The target is a HEAT repeat domain-containing protein from a candidate division KSB1 bacterium.

Target sequence: MKKNNWRFVFAAIVLLGLFPLHGQATQRSAASVVKEPRKLSTVLRNYNNCLRAEVEGVVESAIFHTIILRLKAPQEDYSKLIAELQRLSFAAGNPRLRYQAFLGATLLANAEQFLDAGQSEHLQTFTDDRRVEFFAEIATLLENQFADL

Starting nanobody, numbered sequentially along its chain: QVQLQESGGGLVQPGGSLRLSCAASGRIRIISLLGWFRQAPGKGREFVASILDTSSYADYTDSVKGRFTISRDNAKNTMYLQMNNLKPEDTATYYCARLYFRLRSGEYPEIWHWGQGTQVTVSS

Every structure and binding outcome here comes from computation, and none has been measured.

What happens when L103Y puts an aromatic ring into the binder's CDR3?

Prediction: Binding is essentially unchanged, and the starting design remains the current lead. Like leucine, tyrosine rests on the target's Tyr99 and Ala139, but it trades target Phe146 for Ala136. Next door, binder Arg102 loses its salt bridge to target Asp148. The larger side chain seems to rearrange contacts without net benefit.

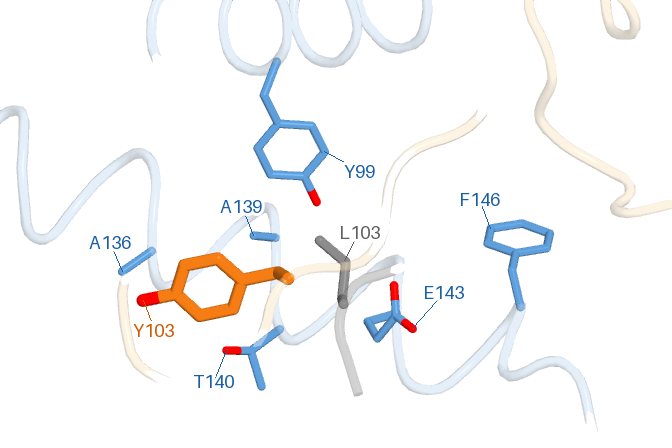
L103Y, with the old side chain in gray, the new one in orange and target residues, including Tyr99, Ala136 and Phe146, in blue. Dashes in these pictures mark polar contacts in a single prediction; the discussion ignores those that don't recur across predictions.

What does R102I do, replacing a charged CDR3 side chain with a hydrophobic one?

Prediction: It is expected to improve binding, and this candidate becomes the current lead. Arg102 lay against target Asp148 and formed a salt bridge with it, whereas Ile102 has no persistent partner in this model. The contacts do not explain the gain, although exposed salt bridges often contribute little because water competes for both charges.

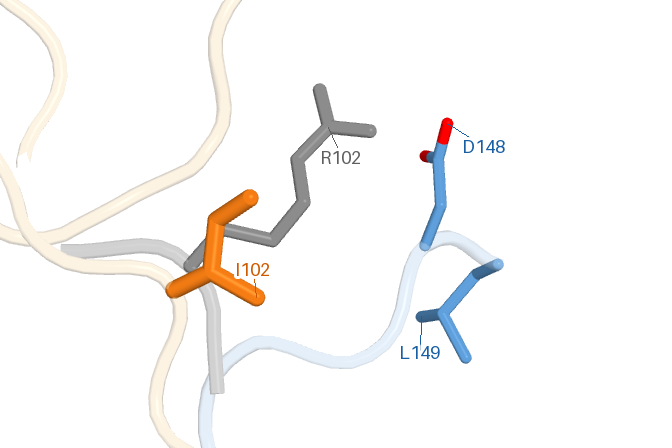
R102I beside target Asp148 and Leu149.

How does the smaller, more polar side chain of L34T fare in CDR1?

Prediction: It impairs modelled binding and is dropped. Leu34 only grazed target Phe90, and threonine keeps no lasting contact. Binder Leu52 also slips off target Gln86. With so little direct contact at stake, leucine may matter mainly for supporting the nanobody's own structure.

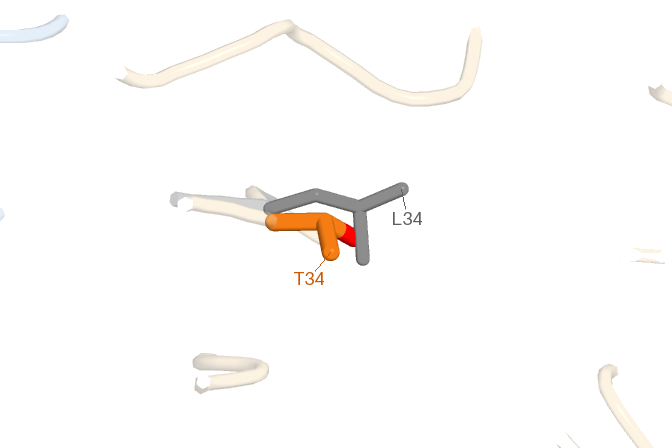
L34T, with no target residue near enough to be drawn.

What follows from two conservative CDR3 substitutions together, L103I/Y108F?

Prediction: A loss in computed binding, so the current lead stays. Both positions still meet target Tyr99. Binder residue 103 exchanges target Leu142 for Ala139 and Phe146, while Phe108, lacking tyrosine's hydroxyl, also reaches Ala139. These added contacts do not account for the loss, and neither substitution can be blamed alone.

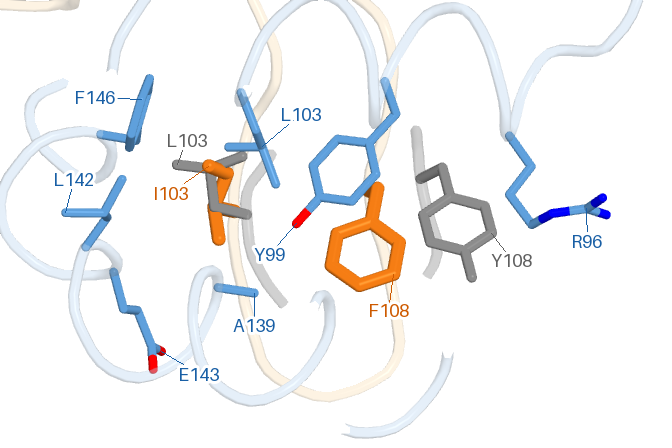
L103I/Y108F among target Tyr99, Ala139, Leu142 and Phe146.

What if F101M swaps a CDR3 ring for a flexible hydrophobic chain?

Prediction: The modelled loss is large, and Phe101 is retained. Methionine reaches the same target residues, Arg98, Tyr99 and Phe102, and binder Ile31 even picks up target Leu142. A flat, rigid ring probably fills this partly aromatic site better: having the same neighbours need not mean fitting them equally well.

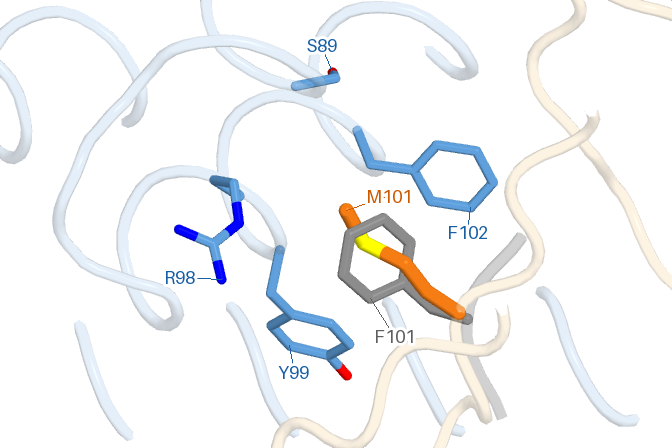
F101M against target Arg98, Tyr99 and Phe102.

What is the effect of removing a CDR2 hydroxyl with S50A?

Prediction: This is expected to impair binding, so serine stays. Alanine still touches target Phe90 but cannot make serine's hydrogen bond to target Gln86. The backbones of binder Leu52 and Tyr57 bond to Gln86 instead, apparently without making up the difference.

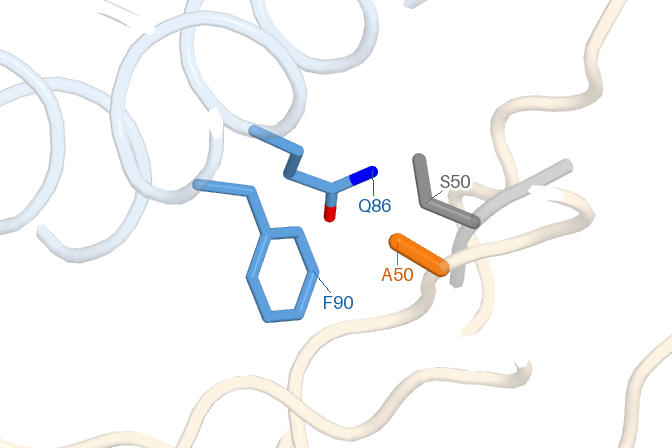
S50A next to target Gln86 and Phe90.

How does the interface respond to S55R, a long, charged side chain in CDR2?

Prediction: With a large computed loss, and the candidate is set aside. Ser55 only brushed the target's Ala109 and Asn110, while arginine presses against both and hydrogen-bonds to Asn110. The contacts alone would suggest a gain. Perhaps confining a flexible, charged group here costs more than the new bond returns.

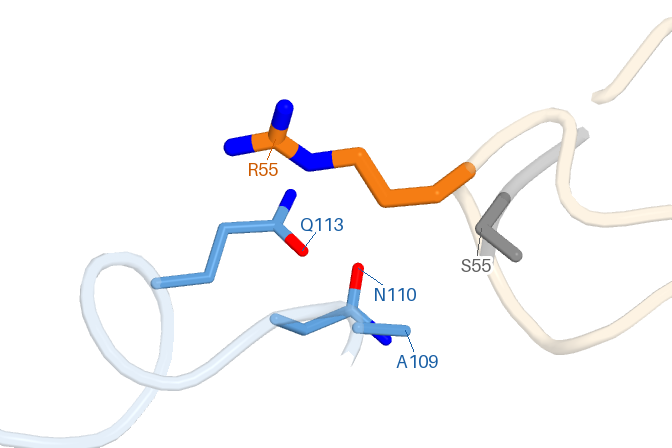
S55R near target Ala109, Asn110 and Gln113.

What happens when F101L/W112V turns two CDR3 aromatics into smaller aliphatic residues?

Prediction: The pair greatly impairs modelled binding and is not kept. Leu101 holds target Tyr99 and Phe102 but loses Arg98, and Val112 gives up tryptophan's contact with target Phe90. Binder Phe47 also leaves Phe90, and binder Leu103 leaves target Leu142. The result echoes F101M, though this candidate cannot separate its two substitutions.

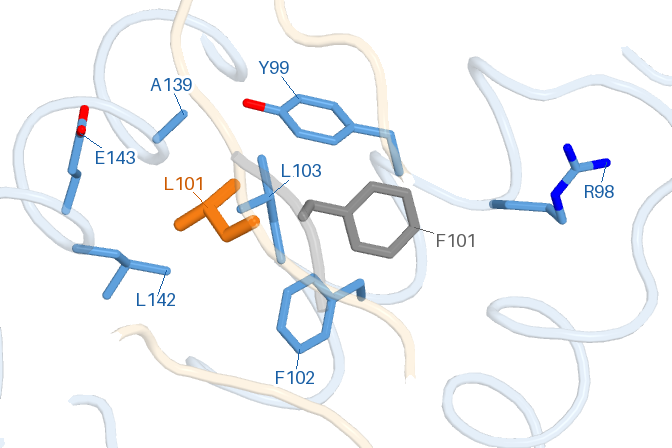
F101L with target Arg98, Tyr99 and Phe102.

What about L34A/S105R, which trims a CDR1 side chain and adds a charge to CDR3?

Prediction: A loss in expected binding leaves the current lead in place. Ala34 skims target Phe90 much as leucine did, and binder residue 105 has no stable target contact as serine or arginine. The interface offers no explanation. A structural role for Leu34 would fit both this candidate and L34T, but Arg105 may also contribute.

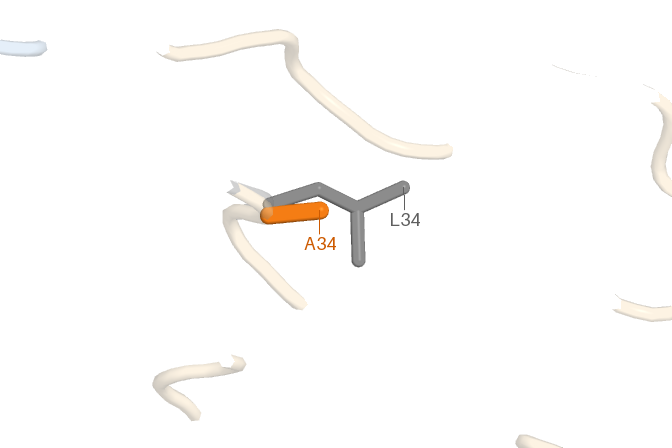
L34A, with no target residue within drawing distance.

What difference does one carbon make when I31V shortens a CDR1 side chain?

Prediction: A gain in computed binding, so I31V joins R102I in the current lead. Valine keeps isoleucine's contacts with target Phe102, Thr106, Phe114 and Phe146, while binder Leu52 loses touch with target Gln86. The smaller branched residue may sit more comfortably among these rings, although the unchanged partners leave the reason open.

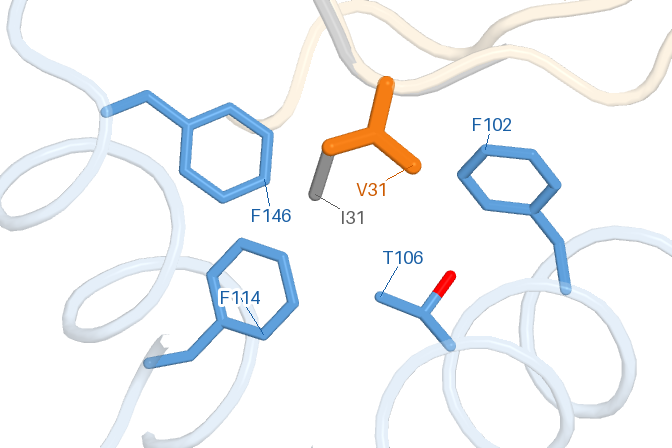
I31V among target Phe102, Thr106, Phe114 and Phe146.

What comes of Y57T, which exchanges a CDR2 ring for a short polar side chain?

Prediction: Modelled binding hardly moves, and the current lead keeps Tyr57. Threonine still lies against target Ser79 and Ile82 but no longer reaches Ala109. This suggests that the ring and its extra reach add little here.

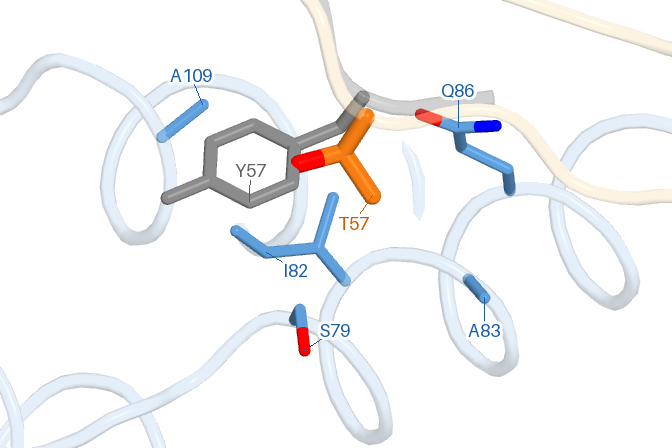
Y57T beside target Ser79, Ile82 and Ala109.

How does F101Y/L103V fare, adding a hydroxyl at one CDR3 position and shortening another?

Prediction: It is expected to impair binding, and neither substitution is carried forward. Tyr101 stays against target Tyr99 and Phe102 and hydrogen-bonds to the Tyr99 backbone, but both it and binder Glu110 lose their packing against target Arg98. Val103 keeps target Tyr99 and Ala139 while trading Leu142 for Phe146. Looser packing around Arg98 may outweigh the new bond, though valine's share is unknown.

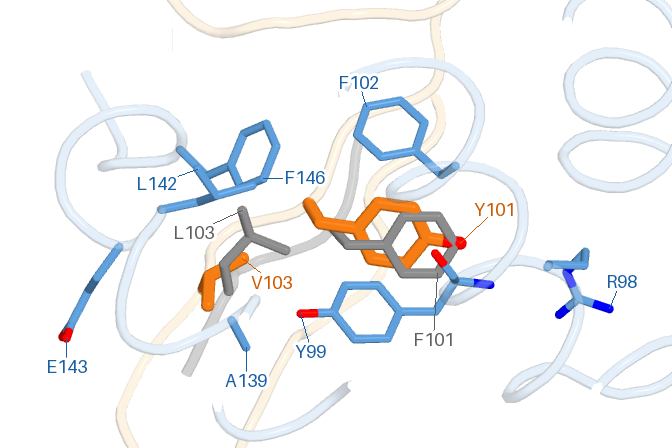
F101Y/L103V near target Arg98, Tyr99, Phe102 and Phe146.

What if L103I/W112I places isoleucine at two CDR3 positions?

Prediction: The pair improves modelled binding, and both substitutions enter the current lead. Ile103 keeps target Tyr99 and Ala139, exchanges Leu142 for Glu143 and Phe146, and forms a backbone-to-backbone hydrogen bond with Phe146. Ile112 loses tryptophan's hold on target Phe90. Binder Phe47 also leaves Phe90, and binder Tyr108 leaves target Arg96.

The backbone bond, absent in L103I/Y108F, may help. Yet L103I has now appeared in both a predicted loss and a predicted gain, so the credit belongs to the combination.

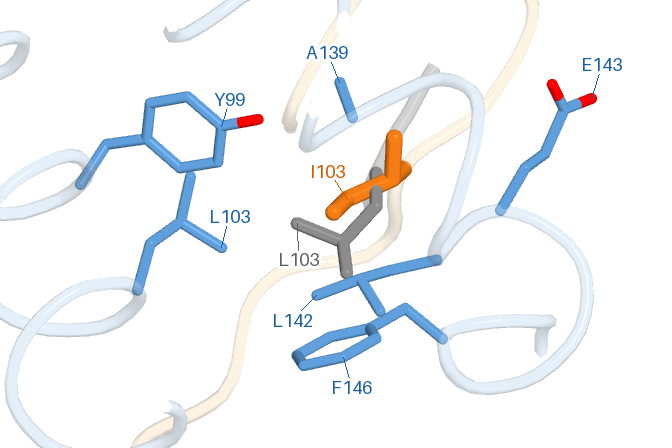
L103I with target Tyr99, Ala139, Glu143 and Phe146.

What does S50F do, putting an aromatic ring in place of a CDR2 serine?

Prediction: It brings a large loss in computed binding and is discarded. Ser50 hydrogen-bonded to target Gln86 and touched Phe90. With phenylalanine, the model finds no reliable bound arrangement, so new contacts cannot be read. The ring lacks the hydroxyl, as alanine did, and probably crowds the site as well.

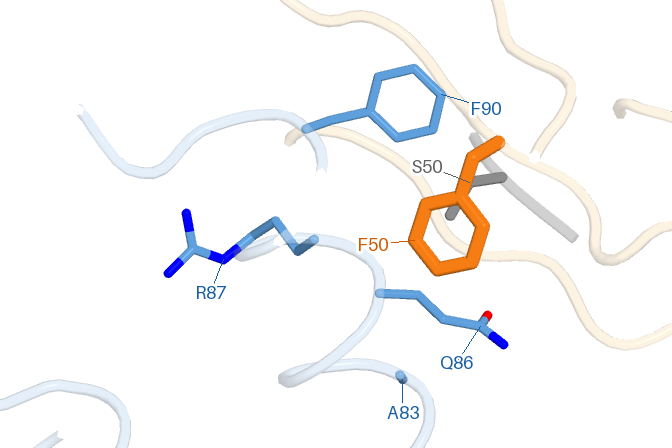
S50F near target Ala83, Gln86, Arg87 and Phe90.

What happens when L52S makes a hydrophobic CDR2 position small and polar?

Prediction: It severely impairs expected binding, so Leu52 stays. Leucine nestled against target Ala105, whereas serine makes only glancing contact with target Gln86. Binder Tyr108 regains target Arg96, but this apparently cannot offset the missing hydrophobic cover on Ala105.

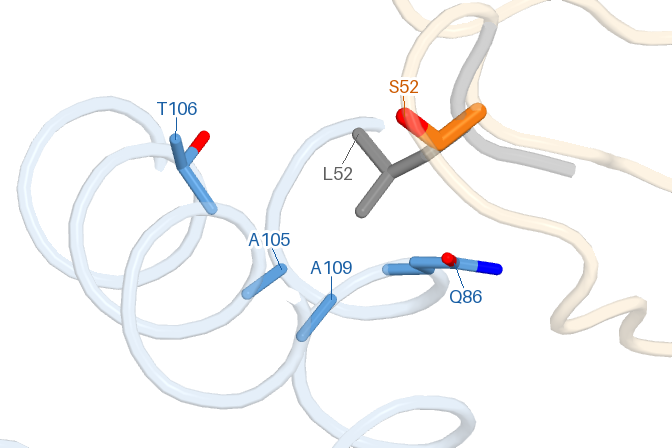
L52S beside target Gln86, Ala105, Thr106 and Ala109.

The best design overall carries I31V/R102I/L103I/W112I. It shows a large predicted gain over the starting nanobody, and its interface is modelled with confidence.

Final sequence: QVQLQESGGGLVQPGGSLRLSCAASGRIRIVSLLGWFRQAPGKGREFVASILDTSSYADYTDSVKGRFTISRDNAKNTMYLQMNNLKPEDTATYYCARLYFIIRSGEYPEIIHWGQGTQVTVSS

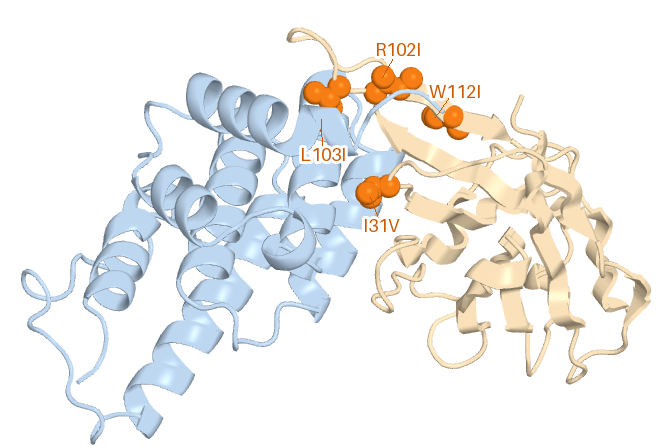
The final complex, with the target in pale blue, the binder in pale orange and the substituted side chains as orange spheres.

So what does this target want from a binder? The predictions favor closely fitted hydrophobic side chains against its aromatic residues. On the binder, that means phenylalanine at 101 for target Arg98, Tyr99 and Phe102, and a compact valine at 31 for target Phe102, Phe114 and Phe146. Isoleucine at 103, spanning target Tyr99 and Phe146, is favored when paired with isoleucine at 112. In CDR2, the preferences are leucine at 52 over target Ala105 and a small hydrogen-bonding serine at 50 for target Gln86.

Binder Leu33, Phe37 and Leu99 also gather around target Phe90, and binder Glu110 forms a salt bridge with target Arg98, though none of these was varied. Binder position 57 tolerates threonine, and 102 does better with isoleucine, which touches target Asp148 in the final model, than with a salt-bridging arginine.

The predictions argue against removing the binder's ring at 101, adding bulk or dropping the hydroxyl at 50, putting small polar residues at 34 or 52, and placing arginine at 55. Throughout, how well a side chain fits appears to matter more than how many contacts it makes.